# Designing a minibinder for a MarR family regulator

The target is a MarR family transcriptional regulator from Chthoniobacter.

Target sequence: MPGSSLQTSPQTLPGGAAFLLSQVGAHVAARFNECVAPLGLKPYHAGILSVLANKPGLTQQSLADLLGIFPSRLVALLDDLAKLKLIERRATPADRRTYALHLTKAGTEMWVKIGKQAGQMEEDICASLSAKERATLAELLTRIVTQQQITPGVHPGFRKLGSGSCDDEGSSKR

Starting binder sequence: QSLKEAILEVMEEMIKIYAKRFKELIDEINDPGISEEERAELKRLLPNEIRRFEFKFKPLVSALANA

Computed backbone of the complex, before any changes:
Amino acid sequence: MPGSSLQTSPQTLPGGAAFLLSQVGAHVAARFNECVAPLGLKPYHAGILSVLANKPGLTQQSLADLLGIFPSRLVALLDDLAKLKLIERRATPADRRTYALHLTKAGTEMWVKIGKQAGQMEEDICASLSAKERATLAELLTRIVTQQQITPGVHPGFRKLGSGSCDDEGSSKR
Amino acid sequence: QSLKEAILEVMEEMIKIYAKRFKELIDEINDPGISEEERAELKRLLPNEIRRFEFKFKPLVSALANA
């Protein structure tokens, strides 16, 4: 088997599921970045806004644990969002060393805008699929997410912010 | 556009999208031409789709209440 069999482009290979997931995933990620970059955000900022919209009042430590990154990496992302006035840190009465994270009014506006664009993107990407096919795809992908121990609702791109590279993700160390 | 109006607009669009998907699934479930195996699969899929809608919609309700 010469290396020439590897000369076929990824688009011409018969579609093993893993390769097709890689192709489609990269496309979706690029499209999403195109949606948020003009807003001054990276996808992981959008991910944080989404988590806080669903779970307002998380501590920085709880959010870091959920995202699978060290707290020091999260602080930089939160500082970006705070500079844009999209989040605020509220002191908790029970422990003043611990802050609860909330979206501001502007942060909620941004989250709503991003969500609308993400919804339109999903409709476009899945336009050739019936309702049953979309439901089946979502179920199959969820099964894979669970079996692979990917955190549900958390884009795995956050792991690139940790001290371990993708090669080291099993350690969660910095 | 006010934050309330923006939230309501997204909620309305989401309701339209998901209502269409639920109707399609329900119509297929009620199609006498499918096998019982296909019907059972669709009946399993529909609650999952409702749960996905709920997960996306619930934070919008909370945001609207606080707007």
């Amino acid at each position: 088997m010469p290396g020439s069999s590897l000369q076929t482009s990824p688009q011409t290979l018969p579609g093993g599921a893993a390769f097709l997931l890689s192709q489609v995933g990269a496309h979706v990620a690029a499209r999403f970045n195109e949606c948020v970059a003009p807003l001054g955000l990276k996808p992981y900022h959008a991910g944080i806004l989404s988590v806080l919209a669903n779970k307002p009042g998380l501590t920085q430590q709880s959010l870091a644990d959920l995202l699978g990154i060290f707290p020091s990496r999260l602080v930089a992302l939160l500082d970006d969002l705070a500079k844009l006035k999209l989040i605020e840190r509220r002191a908790t009465p029970a422990d003043r060393r611990t802050y609860a994270l909330h979206l501001t009014k502007a942060g909620t506006e941004m989250w709503v805008k991003i969500g609308k664009q993400a919804g339109q993107m999903e409709e476009d990407i899945c336009a050739s699929l019936s309702a049953k096919e979309r439901a089946t795809l979502a179920e199959l992908l969820t099964r894979i997410v669970t079996q692979q121990q990917i955190t549900p609702g958390v884009h795995p791109g956050f792991r690139k912010l940790g001290s371990g590279s993708c090669d080291d993700e099993g350690s969660s160390k910095r | 556009q006010s934050l309330k109006e923006a939230i309501l607009e997204v909620m309305e669009e989401m309701i339209k999208i998901y209502a269409k998907r639920f109707k399609e699934l329900i119509d297929e479930i009620n199609d006498p031409g499918i096998s019982e195996e296909e019907r059972a699969e669709l009946k399993r899929l529909l609650p999952n789709e409702i749960r996905r809608f709920e997960f996306k919609f619930k934070p919008l309700v909370s945001a609207l209440a606080n707007a």

All structures here are predicted, and every effect on binding is judged by computation from them rather than measured.

## Binder Leu25 to Phe, Glu41 to Asp, Glu49 to Asp

This variant is far inferior to the starting design by the score. On binder helix 1, Phe25 keeps leucine's contacts with target Ala131 and Lys132 and adds Ala135. On helix 2, Asp49 still meets target Ala135, while Asp41 only grazes Lys132. Binder Arg21 loses its salt bridge to target Glu123, which may outweigh the extra packing. The starting design remains the parent sequence.

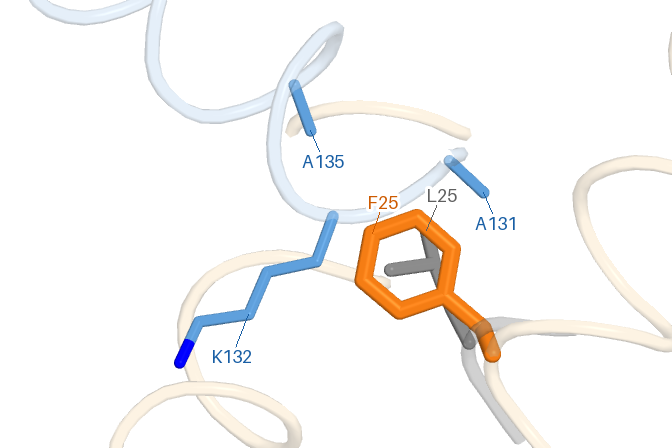
Leu25 to Phe near target Ala131, Lys132 and Ala135, with the old side chain gray, the new one orange and target residues blue. In every panel, a dashed line is a polar contact in that particular model; the description keeps to bonds found in a majority of the models.

## Binder Glu28 to Asp, Glu49 to Leu, Leu60 to Thr

These substitutions underperform badly in silico, yielding no reliable complex, and are dropped. In the parent, Glu28 brushes target Lys132, Glu49 rests on target Ala135, and Leu60 lies against target Trp111. Smaller, polar threonine may cover that aromatic ring poorly, but its effect cannot be separated from the other two.

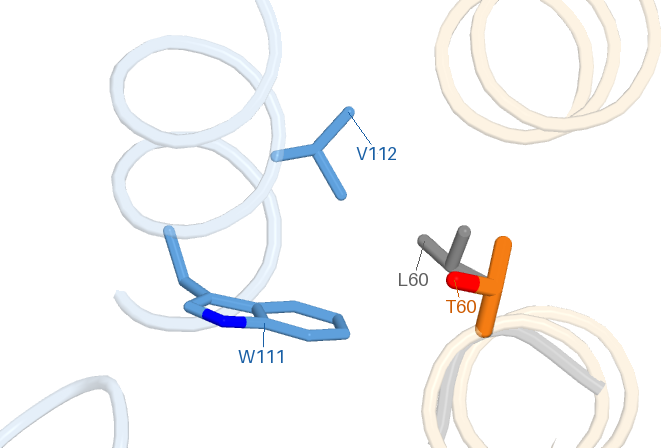
Leu60 to Thr, overlaid on the parent's pose, near target Trp111 and Val112.

## Binder Glu28 to Gln, Arg52 to Tyr, Lys58 to Ala

The combination is computed to be unfavorable, so the parent sequence stays. Tyr52 preserves arginine's packing against target Ala138 and adds a hydrogen bond to Thr142, and binder Glu41 gains a salt bridge to target Lys132. Position 28 remains marginal, and position 58 has no stable contact either way. These contacts do not explain the decline.

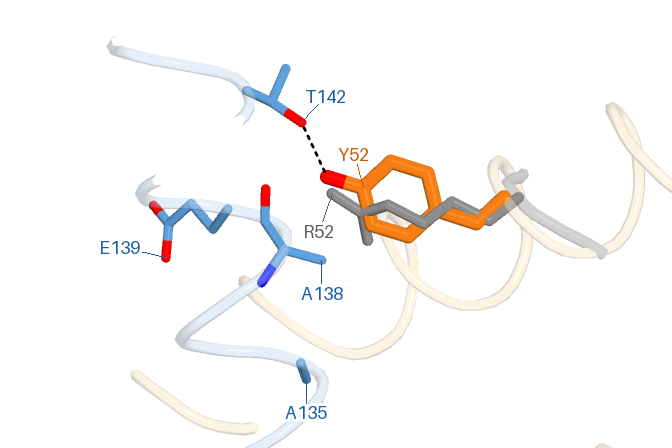
Arg52 to Tyr near target Ala135, Ala138, Glu139 and Thr142.

## Binder Glu9 to Asn, Asn48 to Tyr, Lys56 to Glu

By the score, this variant is much inferior and is set aside. Tyr48 packs against target Glu139, which asparagine only skims. However, two salt bridges disappear: binder Glu9 with target Lys116, and binder Lys56 with target Glu122. Neutralizing one charge and reversing another probably costs more than the ring adds. Binder Arg52 also leaves target Ala138.

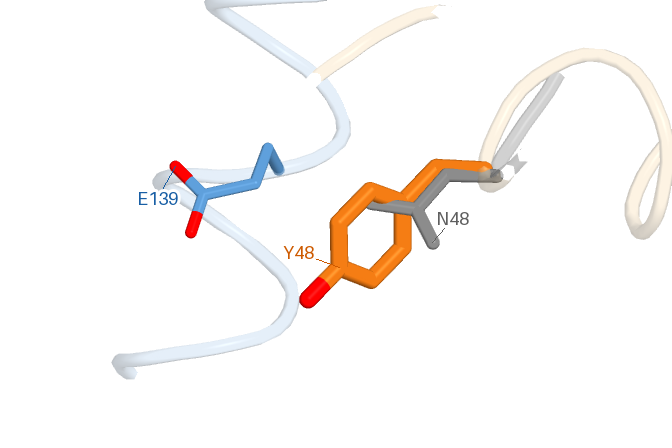
Asn48 to Tyr beside target Glu139.

## Binder Leu42 to Phe, Arg44 to Lys, Ala63 to Met

Together these are computed to be strongly unfavorable and are discarded, with no dependable placement of the binder. In the parent, Leu42 leans on target Lys132, Arg44 pairs with target Glu139, and Ala63 lightly touches target Thr108 and Trp111. Lysine preserves the charge, so crowding by the two enlarged side chains is one possible cause.

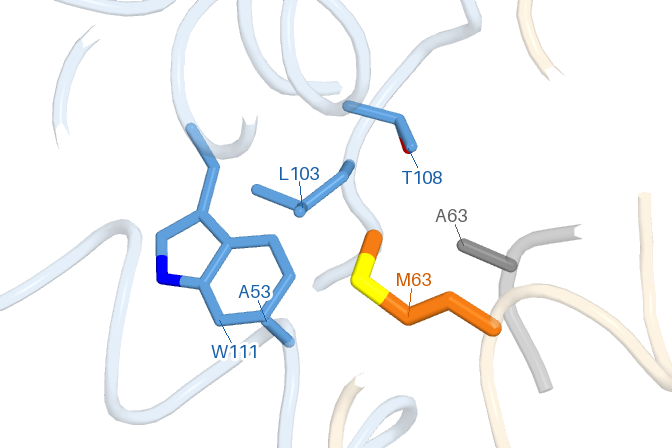
Ala63 to Met near target Ala53, Leu103, Thr108 and Trp111.

## Binder Ile17 to Ser, Glu28 to Gln, Pro59 to Ala

The variant underperforms the parent sequence in silico and is not kept. Ser17 replaces packing against target Glu123 with a hydrogen bond, a reasonable match for a carboxylate. Ala59 retains target Trp111 but loses proline's contact with Asn54, and Gln28 stays peripheral. Binder Glu13 gains a salt bridge to target Lys116, while binder Arg21 loses its bridge to target Glu123. Either loss could contribute.

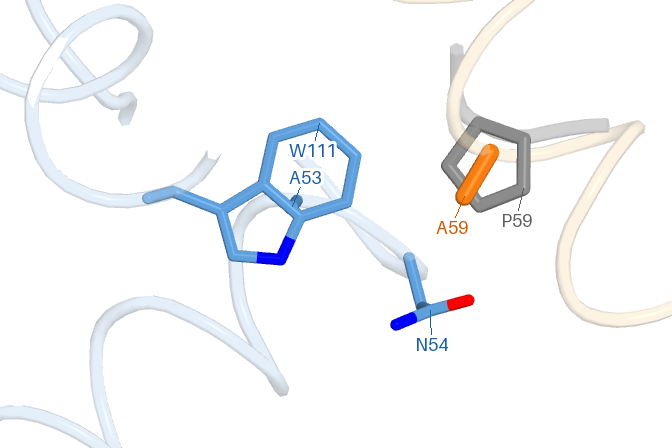
Pro59 to Ala near target Ala53, Asn54 and Trp111.

## Binder Glu13 to Gln, Glu28 to Tyr, Pro59 to His

This set is far inferior by the score and is rejected, as the prediction settles on no trustworthy complex. The parent's Glu13 and Glu28 sit near target Lys116 and Lys132, respectively, so removing both negative charges may weaken attraction despite their light contact. Histidine may also fit poorly where compact proline meets target Asn54 and Trp111.

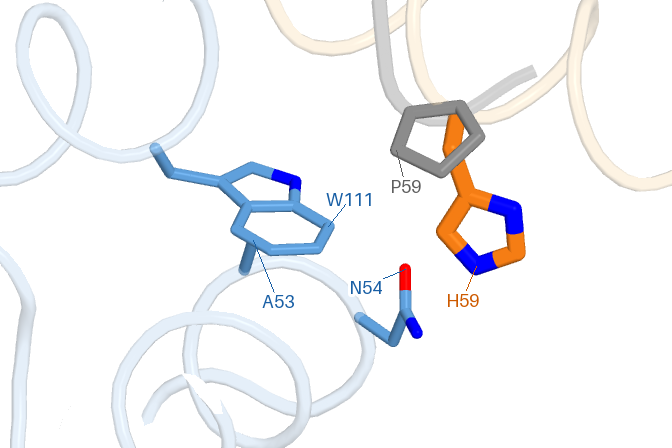
Pro59 to His near target Ala53, Asn54 and Trp111.

## Binder Ala6 to Trp, Glu41 to Thr, Arg52 to Leu

The result is computed to be unfavorable, leaving the parent unchanged. Trp6 covers target Val112 and Lys113, where alanine only grazes Val112. Binder Arg21 gains packing against target Ala131, and binder Glu28 a salt bridge to target Lys132. However, Thr41 has no stable contact, Leu52 scarcely reaches target Ala138, and the bridge from binder Glu9 to target Lys116 breaks. The losses appear to dominate.

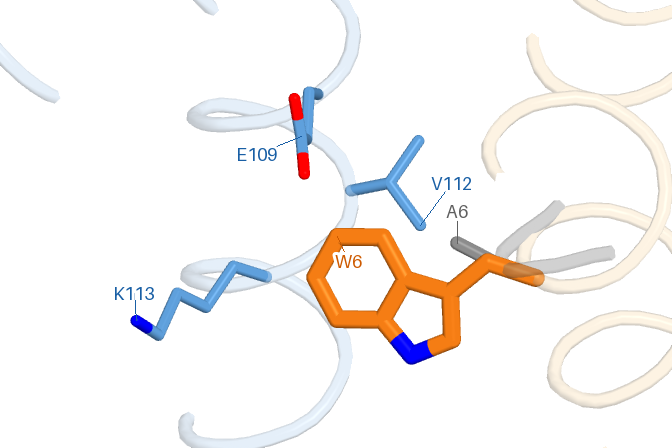
Ala6 to Trp near target Glu109, Val112 and Lys113.

## Binder Glu9 to Arg, Glu24 to Val, Lys56 to Asp

In silico, this variant underperforms by a wide margin and is dropped, with its binding position unresolved. The parent's Glu24 packs against target Ala131, while Glu9 and Lys56 form salt bridges with target Lys116 and Glu122. Reversing both charges would put like charges together at both sites, a plausible reason for the outcome.

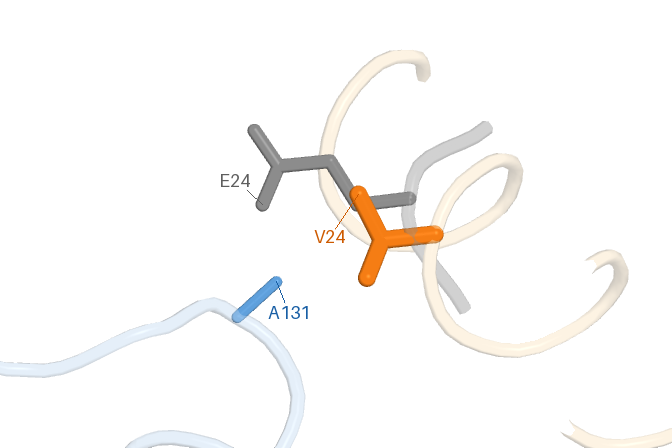
Glu24 to Val beside target Ala131.

## Binder Val10 to Leu, Ile17 to Ser, Lys20 to Arg

This variant outperforms the parent in silico, and all three substitutions enter the new parent sequence. Leu10 keeps valine's contacts with target Val112 and Lys116 and extends to Gly115, whose lack of a side chain leaves room on the helix surface. Ser17 again hydrogen-bonds to target Glu123, while position 20 makes no stable contact.

Binder Glu13 now packs and forms a salt bridge with target Lys116, and binder Arg21 packs against target Ala131. Binder Arg44 loses both its bridge to target Glu139 and its repulsive approach to target Arg143. Better filling at position 10 may help, but no variant isolates it, and Ser17 has already appeared in an inferior combination.

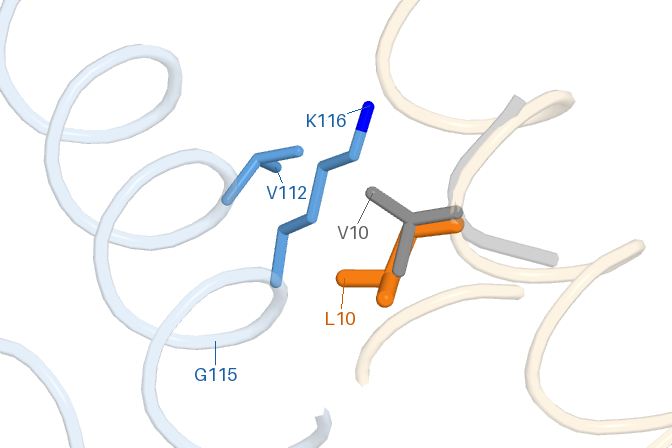
Val10 to Leu near target Val112, Gly115 and Lys116.

## Binder Ile7 to Val, Glu41 to Ala, Glu49 to Met

Against the updated parent, these substitutions are computed to be highly unfavorable and are not retained. Position 7 still just brushes target Val112, Ala41 loses a faint contact with target Thr136, and Met49 meets target Ala135 less closely than glutamate does. Binder Phe55 gains target Asn54, but binder Glu13, Leu25 and Leu45 lose packing against target Lys116, Ala131 and Glu139, respectively. This suggests loosening along both binder helices.

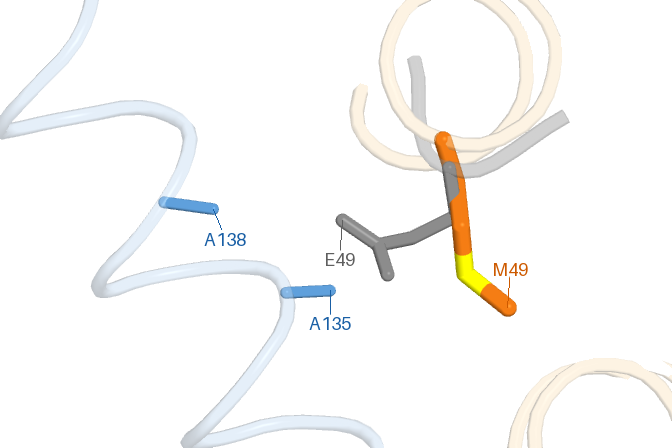
Glu49 to Met near target Ala135 and Ala138.

## Binder Glu13 to Trp, Leu42 to Asp, Pro59 to Phe

The score places this variant far below the parent sequence, which stands. Trp13 gives up packing and a salt bridge with target Lys116 to lie across Gly119, Gln120 and Glu123. Asp42 adds a bridge to target Lys132, Phe59 keeps proline's partners, and binder Arg44 again pairs with target Glu139 while nearing Arg143. The lost Lys116 pairing may matter, but the contacts hardly explain so large a decline.

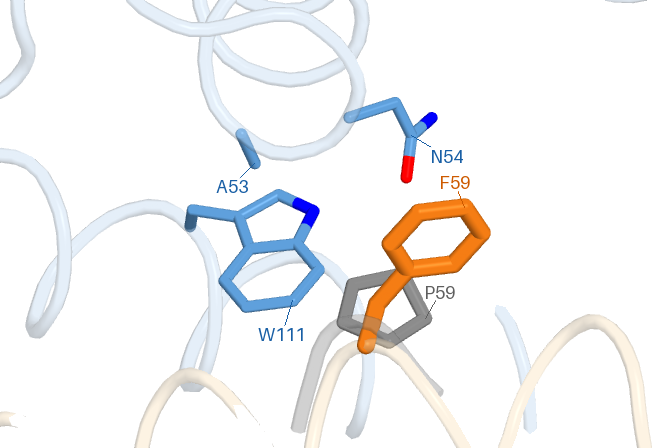
Pro59 to Phe near target Ala53, Asn54 and Trp111.

## Binder Leu10 to Lys, Asn48 to Ser, Ala63 to Val

These substitutions underperform severely in silico, produce no credible complex, and are abandoned. Lys10 would bring a positive charge beside target Lys116, where leucine packs across Val112, Gly115 and Lys116. Shorter Ser48 might miss asparagine's hydrogen bond to target Glu139, and branched Val63 might crowd target Thr108 and Trp111. Any of these could contribute.

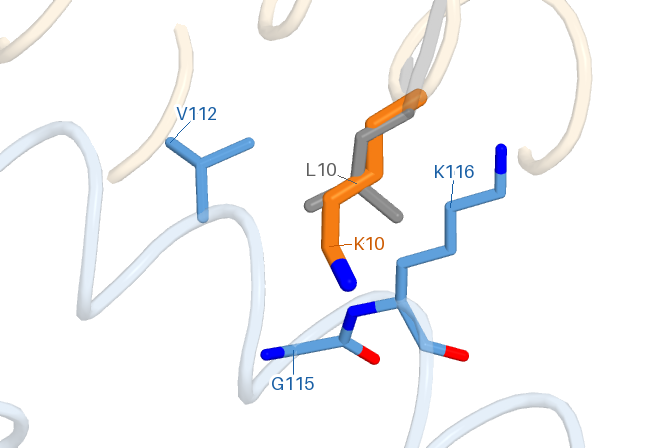
Leu10 to Lys, overlaid on the parent's pose, near target Val112, Gly115 and Lys116.

## Binder Ala6 to Leu, Leu10 to His, Pro47 to Gly

By the score, this variant is superior, and it becomes the parent sequence with all three substitutions. Where alanine only grazes target Val112, Leu6 packs against Glu109, Val112, Lys113 and Lys116. Long charged side chains have nonpolar stems that leucine can cover. His10, usually largely uncharged, retains target Val112, Gly115 and Lys116, and position 47 has no stable contact before or after.

Binder Glu13 loses its packing against target Lys116 but keeps the salt bridge. Unlike in the Trp6 variant, binder Glu9 keeps its bridge too. The broader packing of Leu6 is a plausible source of the gain, though it is not tested alone.

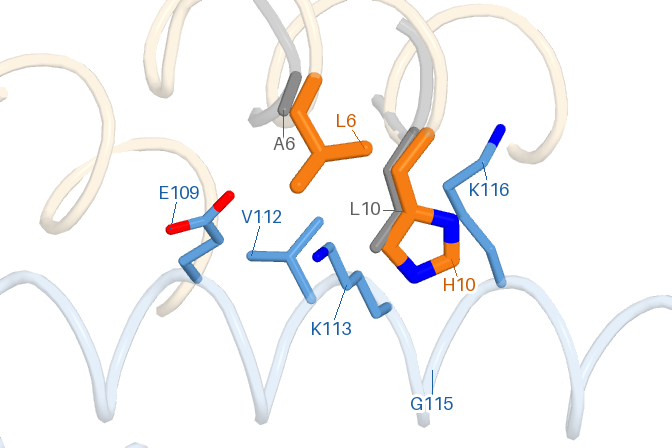
Leu10 to His and Ala6 to Leu near target Glu109, Val112, Lys113, Gly115 and Lys116.

## Binder Ile7 to His, Glu9 to Trp, Leu45 to Tyr

This combination is computed to be very unfavorable and is not adopted, as the binder cannot be placed reliably. Trp9 removes the charge that pairs with target Lys116. Tyr45 may be too bulky where leucine fits against target Ala135 and Glu139, and His7 replaces a hydrophobic residue that lightly touches target Val112.

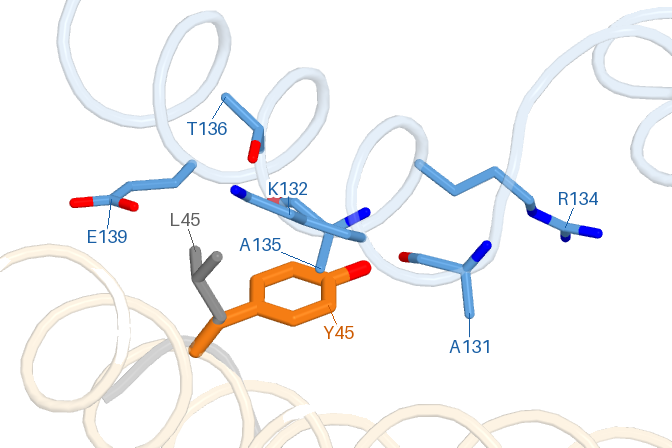
Leu45 to Tyr, overlaid on the parent's pose, near target Ala131, Lys132, Arg134, Ala135, Thr136 and Glu139.

## What the predictions favor against this target

The best design overall carries Ala6 to Leu, Val10 to His, Ile17 to Ser, Lys20 to Arg and Pro47 to Gly. It outperforms the starting design in silico, with a confidently predicted interface.

Final binder sequence: QSLKELILEHMEEMIKSYARRFKELIDEINDPGISEEERAELKRLLGNEIRRFEFKFKPLVSALANA

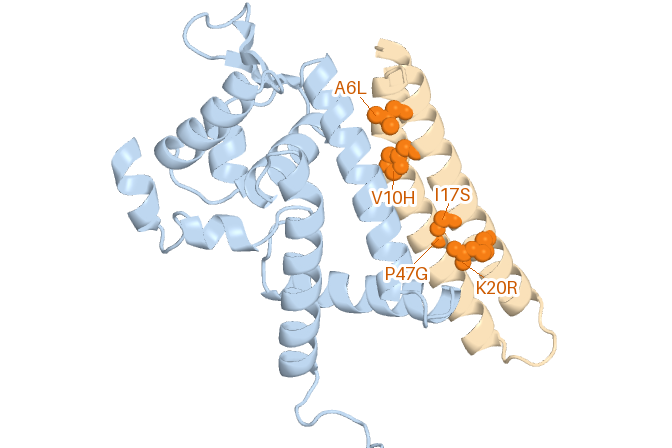
The final complex, with the target pale blue, the binder pale orange and side chains that differ from the start as orange spheres.

On binder helix 1, the predictions favor medium-sized side chains along the target helix from Lys105 to Lys116: leucine at 3 and 6, and histidine or leucine at 10. They also favor acidic partners for target Lys116, supplied by binder Glu9 and Glu13. Target Glu123 takes a hydrogen bond from binder Ser17 and, in the final model, a salt bridge from binder Arg20. Binder Arg21, Glu24, Leu25 and Glu28 cover target Ala131 and Lys132, although both arginines lie near the like charge of target Arg134.

On helix 2, the predictions favor keeping Leu42 against target Lys132, Leu45 and Glu49 over target Ala135, and long Arg52 at target Ala138. Compact Pro59 and hydrophobic Leu60 suit target Trp111.

Because substitutions always come in threes, the cautions are inferences. The predictions argue against removing or reversing the charge at binder position 9, placing lysine at 10, or replacing Glu49 or Pro59. Every variant that introduces Phe, Tyr or Trp fares worse, even when the ring adds contacts, so added bulk is best avoided unless the surrounding salt bridges and packing survive.